A binding site that mixes exposed aromatic rings with charged side chains poses a double problem: the rings offer greasy surface to cover, while any charge buried along with them needs a partner to replace the water it loses. The target here, a DUF2787 domain-containing protein from Gammaproteobacteria, presented such a site, mostly on β-strands, to a nanobody of 126 residues.

Target sequence: MVMIEQHYGELSIDDALHSSLEALLNKYNISDNAERLVLNCRQMSYYRHRQGLHPIEVQLKRESTSSPWLVVFFASFSYPDDNSTTVEPELYFHLANRWCYQPDVGSTDLSHPEVQELLSVWMKAFARHLSRNVFDDVQLTMVGTFN

Starting nanobody: QVQLQESGGGLVMTGGSLRLSCAVSGRIDYDMVVAWFRQAPGKEREFVSGMAWIPGQTYSADSVKDRFTISRDKTKNTVYLQMNSLKPEDTAVYYCAAHFDFSFDEFRQESAYAYWGQGTQVTVSS

Predicted starting complex, target first:
């Protein structure tokens, strides 16, 4: 049974998003010794036609095989301009170490009320997209293991 | 797994300039940080300058912040240290180091870095 930590000090993962992420990860056969995971959620039309939802990445880690999964970061990506051939981060929330990144603004502390509101809105939107099953390419990748 | 290879060291006159390169291979992650450290003969290794991969946030030690600039070329996965107005006290072996899980509080600490290059010698003569 996959369990994801919801509370990161003053910061919490949105209730609907938390439930949706736990349900989503429970659909996968995760290795007993997995230490770090990456979840990618995509609409492939964004890559083909620059149309649709921007791709999302979630990284999770756990301290031990008996610990809940901790969200390291939430991120969404976009093409920076019409001539770009690769997507780059447009919003990046590092929950584990409490910073946020936006192009043109740079990095900021997650403790700022305006950044917390941005994260809250972002999480609610992601939860809504998950509940409506709008991503046509959802992949969970194991990227680290315990020894 | 990250591997780091420094290059660009050499002999330069006081007041001159040099650019060091650190080629990064293996896994690149958004919360990676790459930093330059240096070790003069008989001294402890010290932080020079560092850069977080995704935020572009940079830090430099006070002694070099007006003279050294860290930058990167994402297409080559290479981090650069531009060193201007070099002084004899800048003579050292310069090391490239990397770590994941970037933290604003640990950015400058040698102990935060898990991956290290072999170093490149910079010698500044009078």
């Amino acid at each position: 049974m996959v369990m994801i930590e919801q509370h990161y000090g003053e910061l919490s993962i949105d209730d609907a998003l938390h439930s949706s992420l736990e349900a989503l990860l429970n659909k996968y056969n995760i290795s007993d010794n997995a230490e770090r995971l990456v979840l990618n959620c995509r609409q492939m039309s964004y890559y083909r036609h620059r149309q649709g939802l921007h791709p999302i990445e979630v990284q999770l880690k756990r301290e031990s095989t008996s610990s809940p999964w901790l969200v390291v970061f939430f991120a969404s990506f976009s093409y920076p301009d019409d001539n770009s051939t690769t997507v780059e981060p447009e919003l990046y929330f590092h929950l584990a170490n409490r910073w946020c990144y936006q192009p043109d603004v740079g990095s900021t502390d997650l403790s700022h009320p305006e950044v917390q509101e941005l994260l809250s809105v972002w999480m609610k939107a992601f939860a809504r997209h998950l509940s409506r099953n709008v991503f046509d390419d959802v992949q969970l990748t194991m990227v680290g293991t315990f020894n | 797994q990250v591997q780091l290879q420094e290059s660009g060291g050499g002999l330069v006159m006081t007041g001159g300039s040099l650019r060091l390169s650190c080629a990064v291979s293996g896994r690149i992650d958004y919360d990676m940080v790459v930093a330059w450290f240096r070790q003069a003969p008989g001294k402890e290794r010290e932080f020079v300058s560092g850069m977080a991969w995704i935020p572009g946030q940079t830090y430099s030690a006070d002694s070099v912040k007006d003279r050294f600039t860290i930058s990167r070329d994402k297409t080559k996965n290479t981090v650069y240290l531009q060193m201007n107005s070099l002084k004899p006290e800048d003579t050292a072996v310069y090391y490239c180091a990397a770590h994941f899980d970037f933290s604003f509080d640990e950015f400058r600490q040698e102990s935060a870095y898990a991956y290290w290059g072999q170093g490149t010698q910079v010698t500044v003569s009078s």

Nothing was measured at the bench: the structures were computed, and each effect was judged from the predicted interface. Residues are numbered sequentially along each chain, not by an antibody scheme. Mutations were made only in the nanobody, always on the best design so far.

The first round put asparagine in place of Asp29, a CDR1 residue hydrogen-bonded to the target's Gln59. This was predicted to weaken binding greatly, and no reliable binding geometry emerged. Asparagine can still hydrogen-bond, so the lost negative charge may have mattered more.

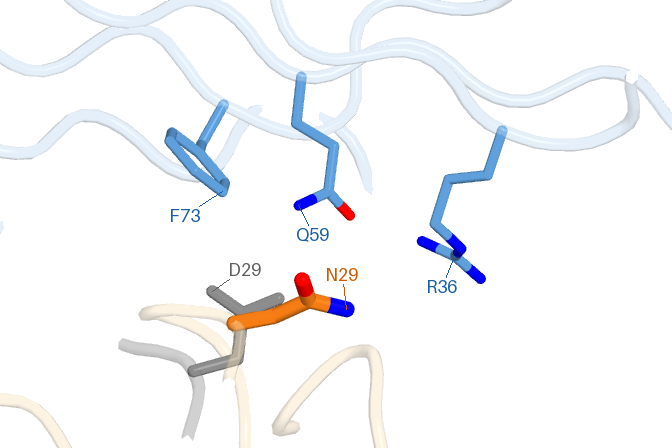
Asparagine in place of Asp29 near the target's Arg36, Gln59 and Phe73, with the old side chain gray, the new one orange and target residues blue. Each close-up shows one of several predicted models, with close polar atoms joined by dashes; the text follows the consensus of the predictions, so the two can differ.

Round two combined tryptophan in place of Asp29 with glutamate in place of Asp31. The former aspartate bonded to the target's Gln59, and the latter lay against and hydrogen-bonded to its His94. The pair came out far behind in the prediction. Both replacements are larger and may have crowded CDR1, but their effects could not be separated.

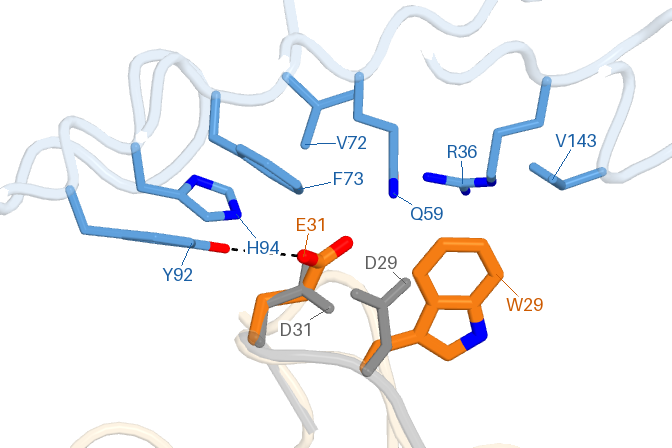
Tryptophan at 29 and glutamate at 31, with the target's Gln59, Tyr92 and His94.

In CDR3, round three tried lysine in place of Ser103, which rested against the target's Asn97. A large destabilization of the complex was predicted. A long, positive side chain plausibly fitted poorly beside this neutral loop residue.

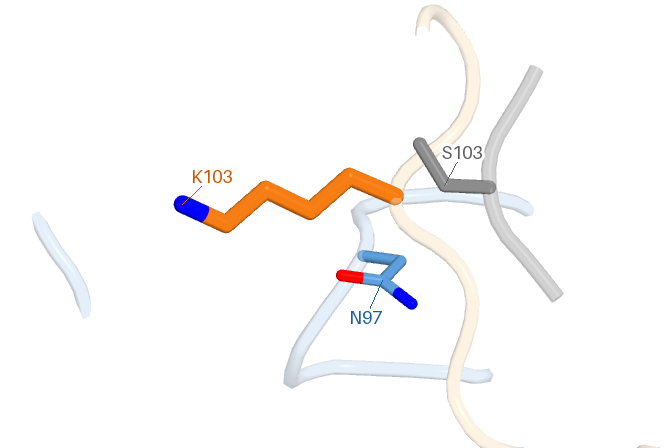
Lysine in place of Ser103, overlaid on the earlier pose beside the target's Asn97.

Round four placed glycine at Pro55 in CDR2, where the proline grazed the target's Tyr101 and Ser107. The mutation was predicted to strengthen binding and was kept. Glycine only brushed Tyr101, so added contact was no explanation; a freer backbone may have let the loop settle.

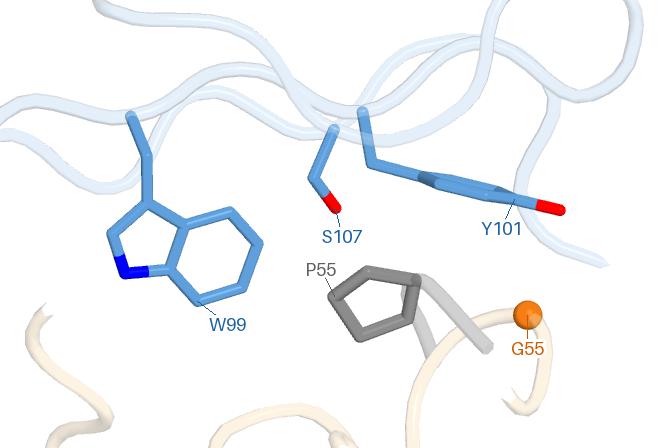
Glycine in place of Pro55, with the target's Trp99, Tyr101 and Ser107.

Round five put glutamate in place of Arg27, whose positive charge in CDR1 lay near the target's Arg36. Predicted binding weakened sharply, and the nanobody could not be placed with confidence. Removing a repulsion would ordinarily help, so the contacts did not explain this result.

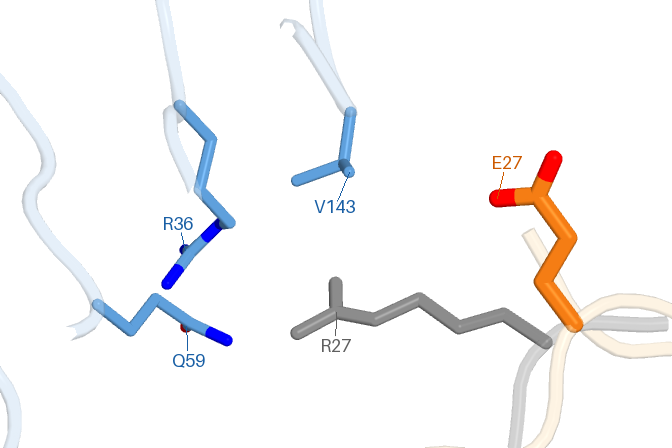
Glutamate in place of Arg27, overlaid on the earlier pose near the target's Arg36 and Gln59.

Round six brought histidine in place of Asp29, lysine in place of Ile54 and isoleucine in place of Phe102. Asp29 bonded to the target's Gln59, and Ile54 of CDR2 nestled among its Pro89, Tyr92, Trp99 and Tyr101. Phe102 of CDR3 lay on Trp99 and made backbone hydrogen bonds to the target's Asn97 and Trp99. The variant fell far behind in the prediction. Burying lysine among rings could be costly, though any of the three might have been responsible.

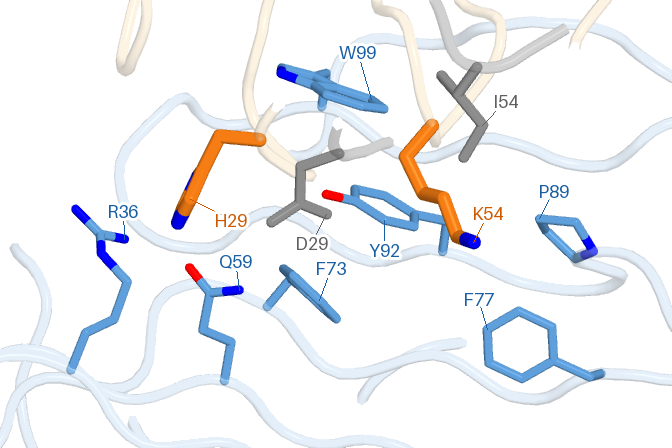
Lysine at 54 and histidine at 29, with the target's Gln59, Pro89, Tyr92 and Trp99.

Round seven tried alanine in place of Phe104, a CDR3 ring lying against the target's Trp99 and Ser107. This was predicted to destabilize the complex severely. A lone methyl group probably left too much of Trp99 uncovered.

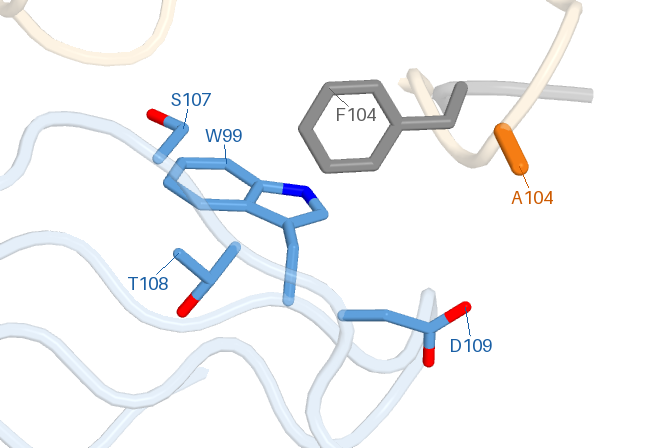
Alanine in place of Phe104, overlaid on the earlier pose by the target's Trp99 and Ser107.

In round eight, threonine replaced Ile54, alanine replaced Gly55 and tyrosine replaced Phe102. Ile54 sat in the target's cluster of rings, Gly55 skimmed its Tyr101, and Phe102 engaged its Asn97 and Trp99. Much weaker binding was predicted. Two of the mutations brought hydroxyl groups to nonpolar contacts, a possible cost that was not tested separately.

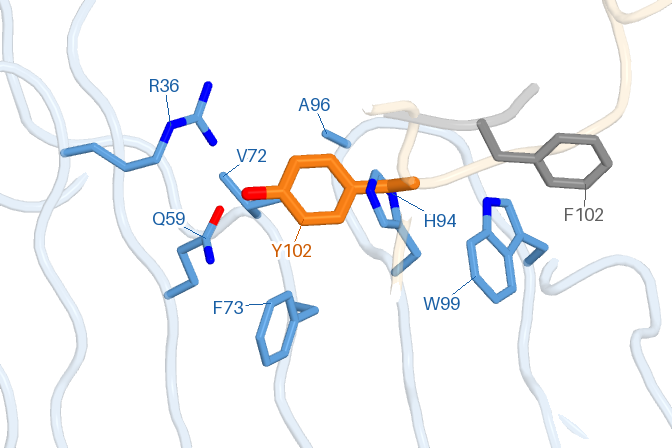
Tyrosine in place of Phe102, with the target's Val72, His94 and Trp99.

Round nine introduced tryptophan in place of Asp31, valine in place of Phe102 and histidine in place of Phe104. The aspartate bonded to the target's His94, and both phenylalanines touched its Trp99. In the prediction, this design trailed by a wide margin. Losing a polar contact and two hydrophobic rings together was perhaps more than the interface could absorb.

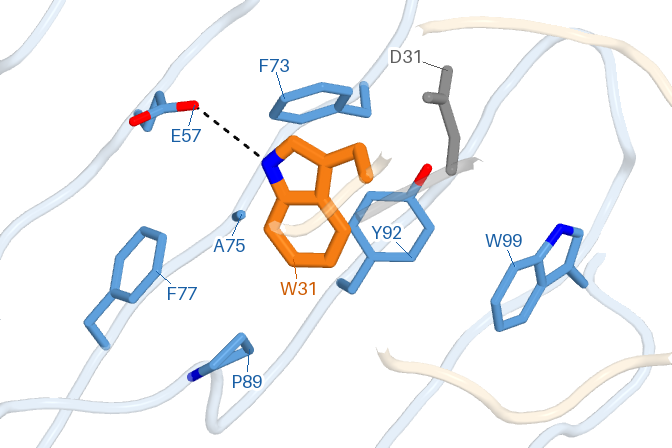
Tryptophan in place of Asp31, with the target's Phe77, Tyr92 and Trp99.

Round ten paired isoleucine in place of Tyr30 with glutamate in place of Asp101. Tyr30 of CDR1 covered the target's Phe77, Pro89 and Tyr92, while Asp101 of CDR3 formed a salt bridge to its Lys61 and a backbone hydrogen bond to its Asn97. The complex was predicted to be strongly destabilized. Isoleucine lacks tyrosine's broad, flat face, but this round alone could not assign the loss.

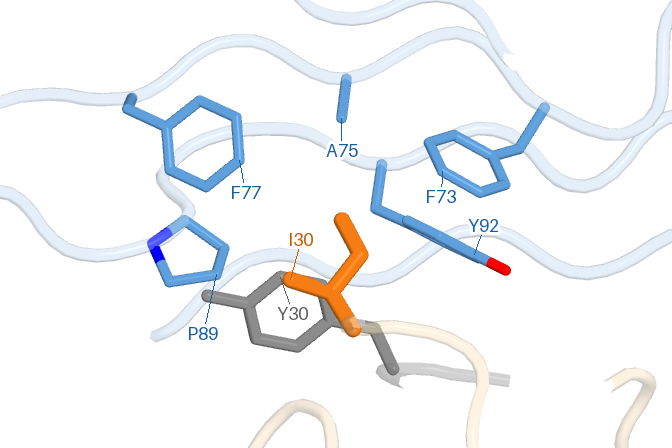
Isoleucine in place of Tyr30, with the target's Phe77, Pro89 and Tyr92.

Round eleven tested only glutamate in place of Asp101, the partner of the target's Lys61 and Asn97. It came out ahead in the prediction and was carried forward. Glutamate kept the backbone bond, bridged to both Arg36 and Lys61 of the target, and touched its His94. The extra methylene apparently gave better reach to the two positive charges, and the result pointed to Tyr30's replacement as the trouble in round ten.

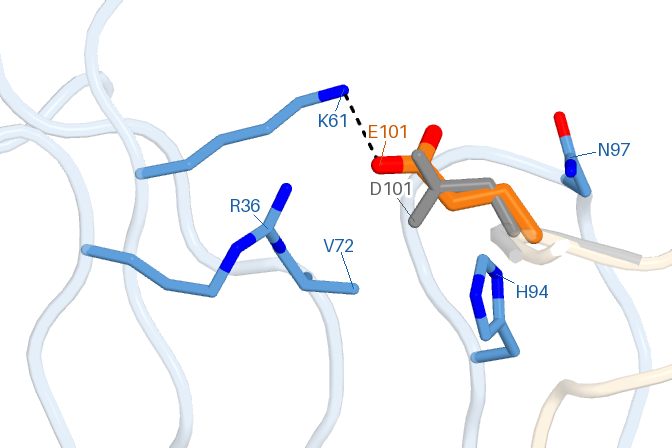
Glutamate in place of Asp101, with the target's Arg36, Lys61, His94 and Asn97.

Round twelve put leucine in place of Ala52, a CDR2 residue with no persistent target contact, and asparagine in place of Ser103, by then only grazing the target's Asn97. Together they were predicted to stabilize the complex, and both stayed. Leu52 reached the target's Trp99, Asn103 settled against Asn97, and Glu101 gained contact with the target's Val72. Either mutation may have filled spare space, asparagine doing so without lysine's length or charge.

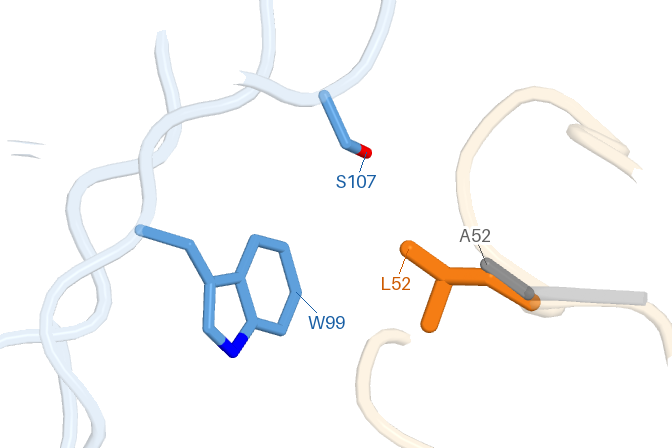
Leucine in place of Ala52, with the target's Trp99 and Ser107.

Round thirteen combined glutamate in place of Met32, proline in place of Phe104 and serine in place of Ala112. Of the old residues, only Phe104 consistently touched the target, at Trp99, Ser107 and Thr108. Stronger binding was predicted, making this the best design so far. Pro104 retained only the Trp99 contact, and Glu32 and Ser112 made no lasting ones. Elsewhere, Asp31 gained contact with the target's Tyr92 and Arg27 no longer lay near its Arg36, while the Asp29–Gln59 bond and Glu101–Val72 contact disappeared. Proline may have covered Trp99 and stiffened the loop as alanine could not, although the credit belonged to the three mutations jointly.

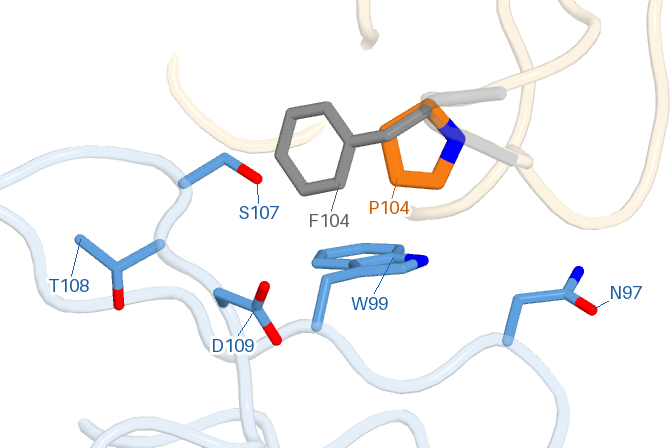
Proline in place of Phe104, with the target's Trp99, Ser107 and Thr108.

Round fourteen used isoleucine in place of Tyr30 and valine in place of Ile54. Both old residues touched the target's Pro89 and Tyr92, with Tyr30 also reaching Phe77 and Ile54 reaching Trp99 and Tyr101. The prediction put the pair far behind. Both changes probably thinned the packing, and valine's own effect remained unknown.

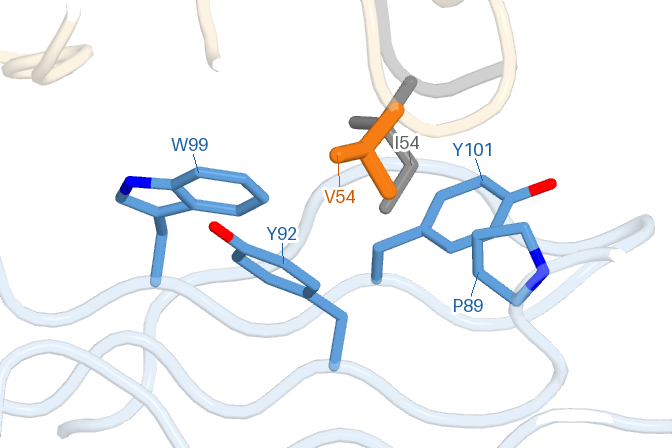
Valine in place of Ile54, with the target's Pro89, Tyr92, Trp99 and Tyr101.

Round fifteen tried aspartate in place of Gln57, which hydrogen-bonded from CDR2 to the backbone of the target's Ser107. Predicted binding was essentially unchanged, and glutamine stayed. Aspartate kept that bond, and both it and the nanobody's Tyr59 formed new ones to Ser107, but a salt bridge from framework Lys74 to the target's Glu88 was lost. These changes may have cancelled.

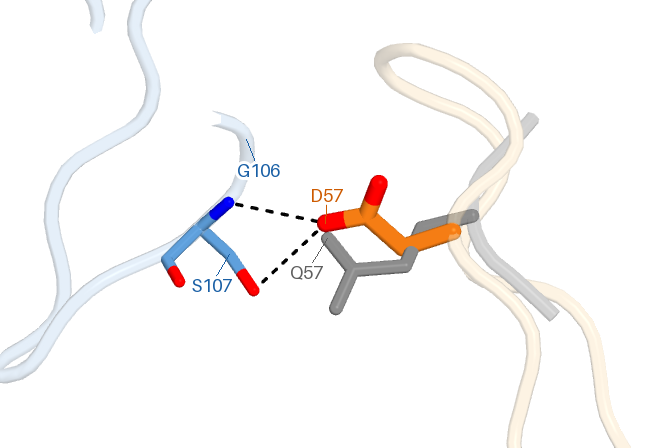
Aspartate in place of Gln57, with the target's Gly106 and Ser107.

Round sixteen put leucine in place of Phe100, a CDR3 residue without sustained target contact. The two designs came out about level in the prediction, and phenylalanine remained. Leucine also stayed clear of the target, which likely explained the indifference.

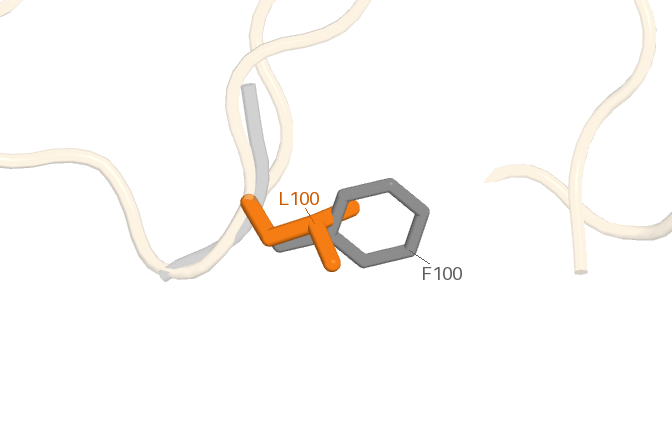
Leucine in place of Phe100, with no target residue near enough to draw.

Round seventeen introduced valine in place of Tyr30, threonine in place of Leu52 and methionine in place of Gly55. Tyr30 covered the target's Phe77, Pro89 and Tyr92, Leu52 by then only brushed its Trp99 and Ser107, and Gly55 skimmed its Tyr101. The set was predicted to weaken binding drastically. Losing the tyrosine ring was again a suspect, though the other mutations may have contributed.

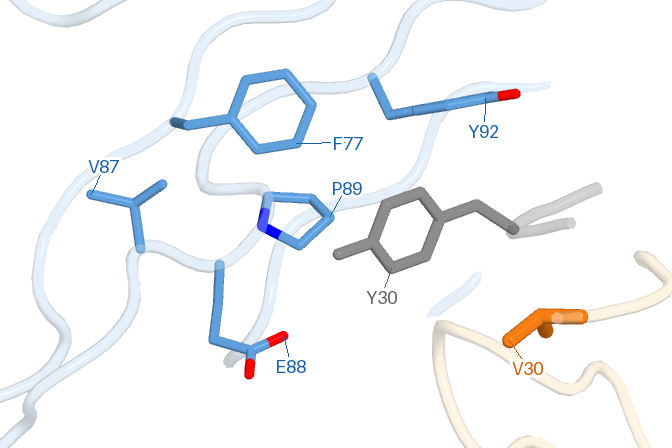
Valine in place of Tyr30, overlaid on the earlier pose by the target's Phe77, Pro89 and Tyr92.

The design from round thirteen was the best overall, far ahead of the start in the prediction and with a confidently modelled interface. It carried Glu32, Leu52, Gly55, Glu101, Asn103, Pro104 and Ser112.

Final nanobody: QVQLQESGGGLVMTGGSLRLSCAVSGRIDYDEVVAWFRQAPGKEREFVSGMLWIGGQTYSADSVKDRFTISRDKTKNTVYLQMNSLKPEDTAVYYCAAHFEFNPDEFRQESSYAYWGQGTQVTVSS

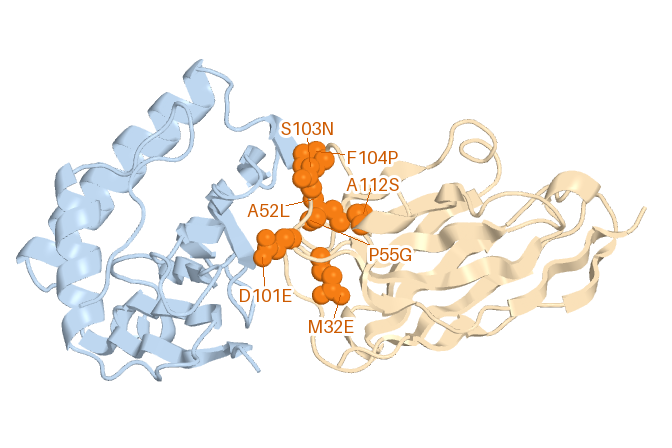
The whole final complex, with the target pale blue, the nanobody pale orange and side chains that differ from the start as orange spheres.

The predictions favored a nanobody that covered the target's rings: Tyr30 over Phe77, Pro89 and Tyr92, Ile54 among Pro89, Tyr92, Trp99 and Tyr101, and Phe102 and Pro104 against Trp99. Around that core, they favored a long acidic side chain at 101 for the target's Arg36 and Lys61, aspartate at 31 for its His94, a compact neutral residue at 103 beside its Asn97, and glycine at 55. Backbone bonds from 101 and 102, a polar residue at 57 and the Lys74 salt bridge completed the modelled interface.

Taken singly, asparagine at 29, glutamate at 27, lysine at 103 and alanine at 104 were the changes to avoid. Replacing Tyr30, Asp31, Ile54 or Phe102 also always accompanied a large predicted loss, though each was tried only in combination with other mutations.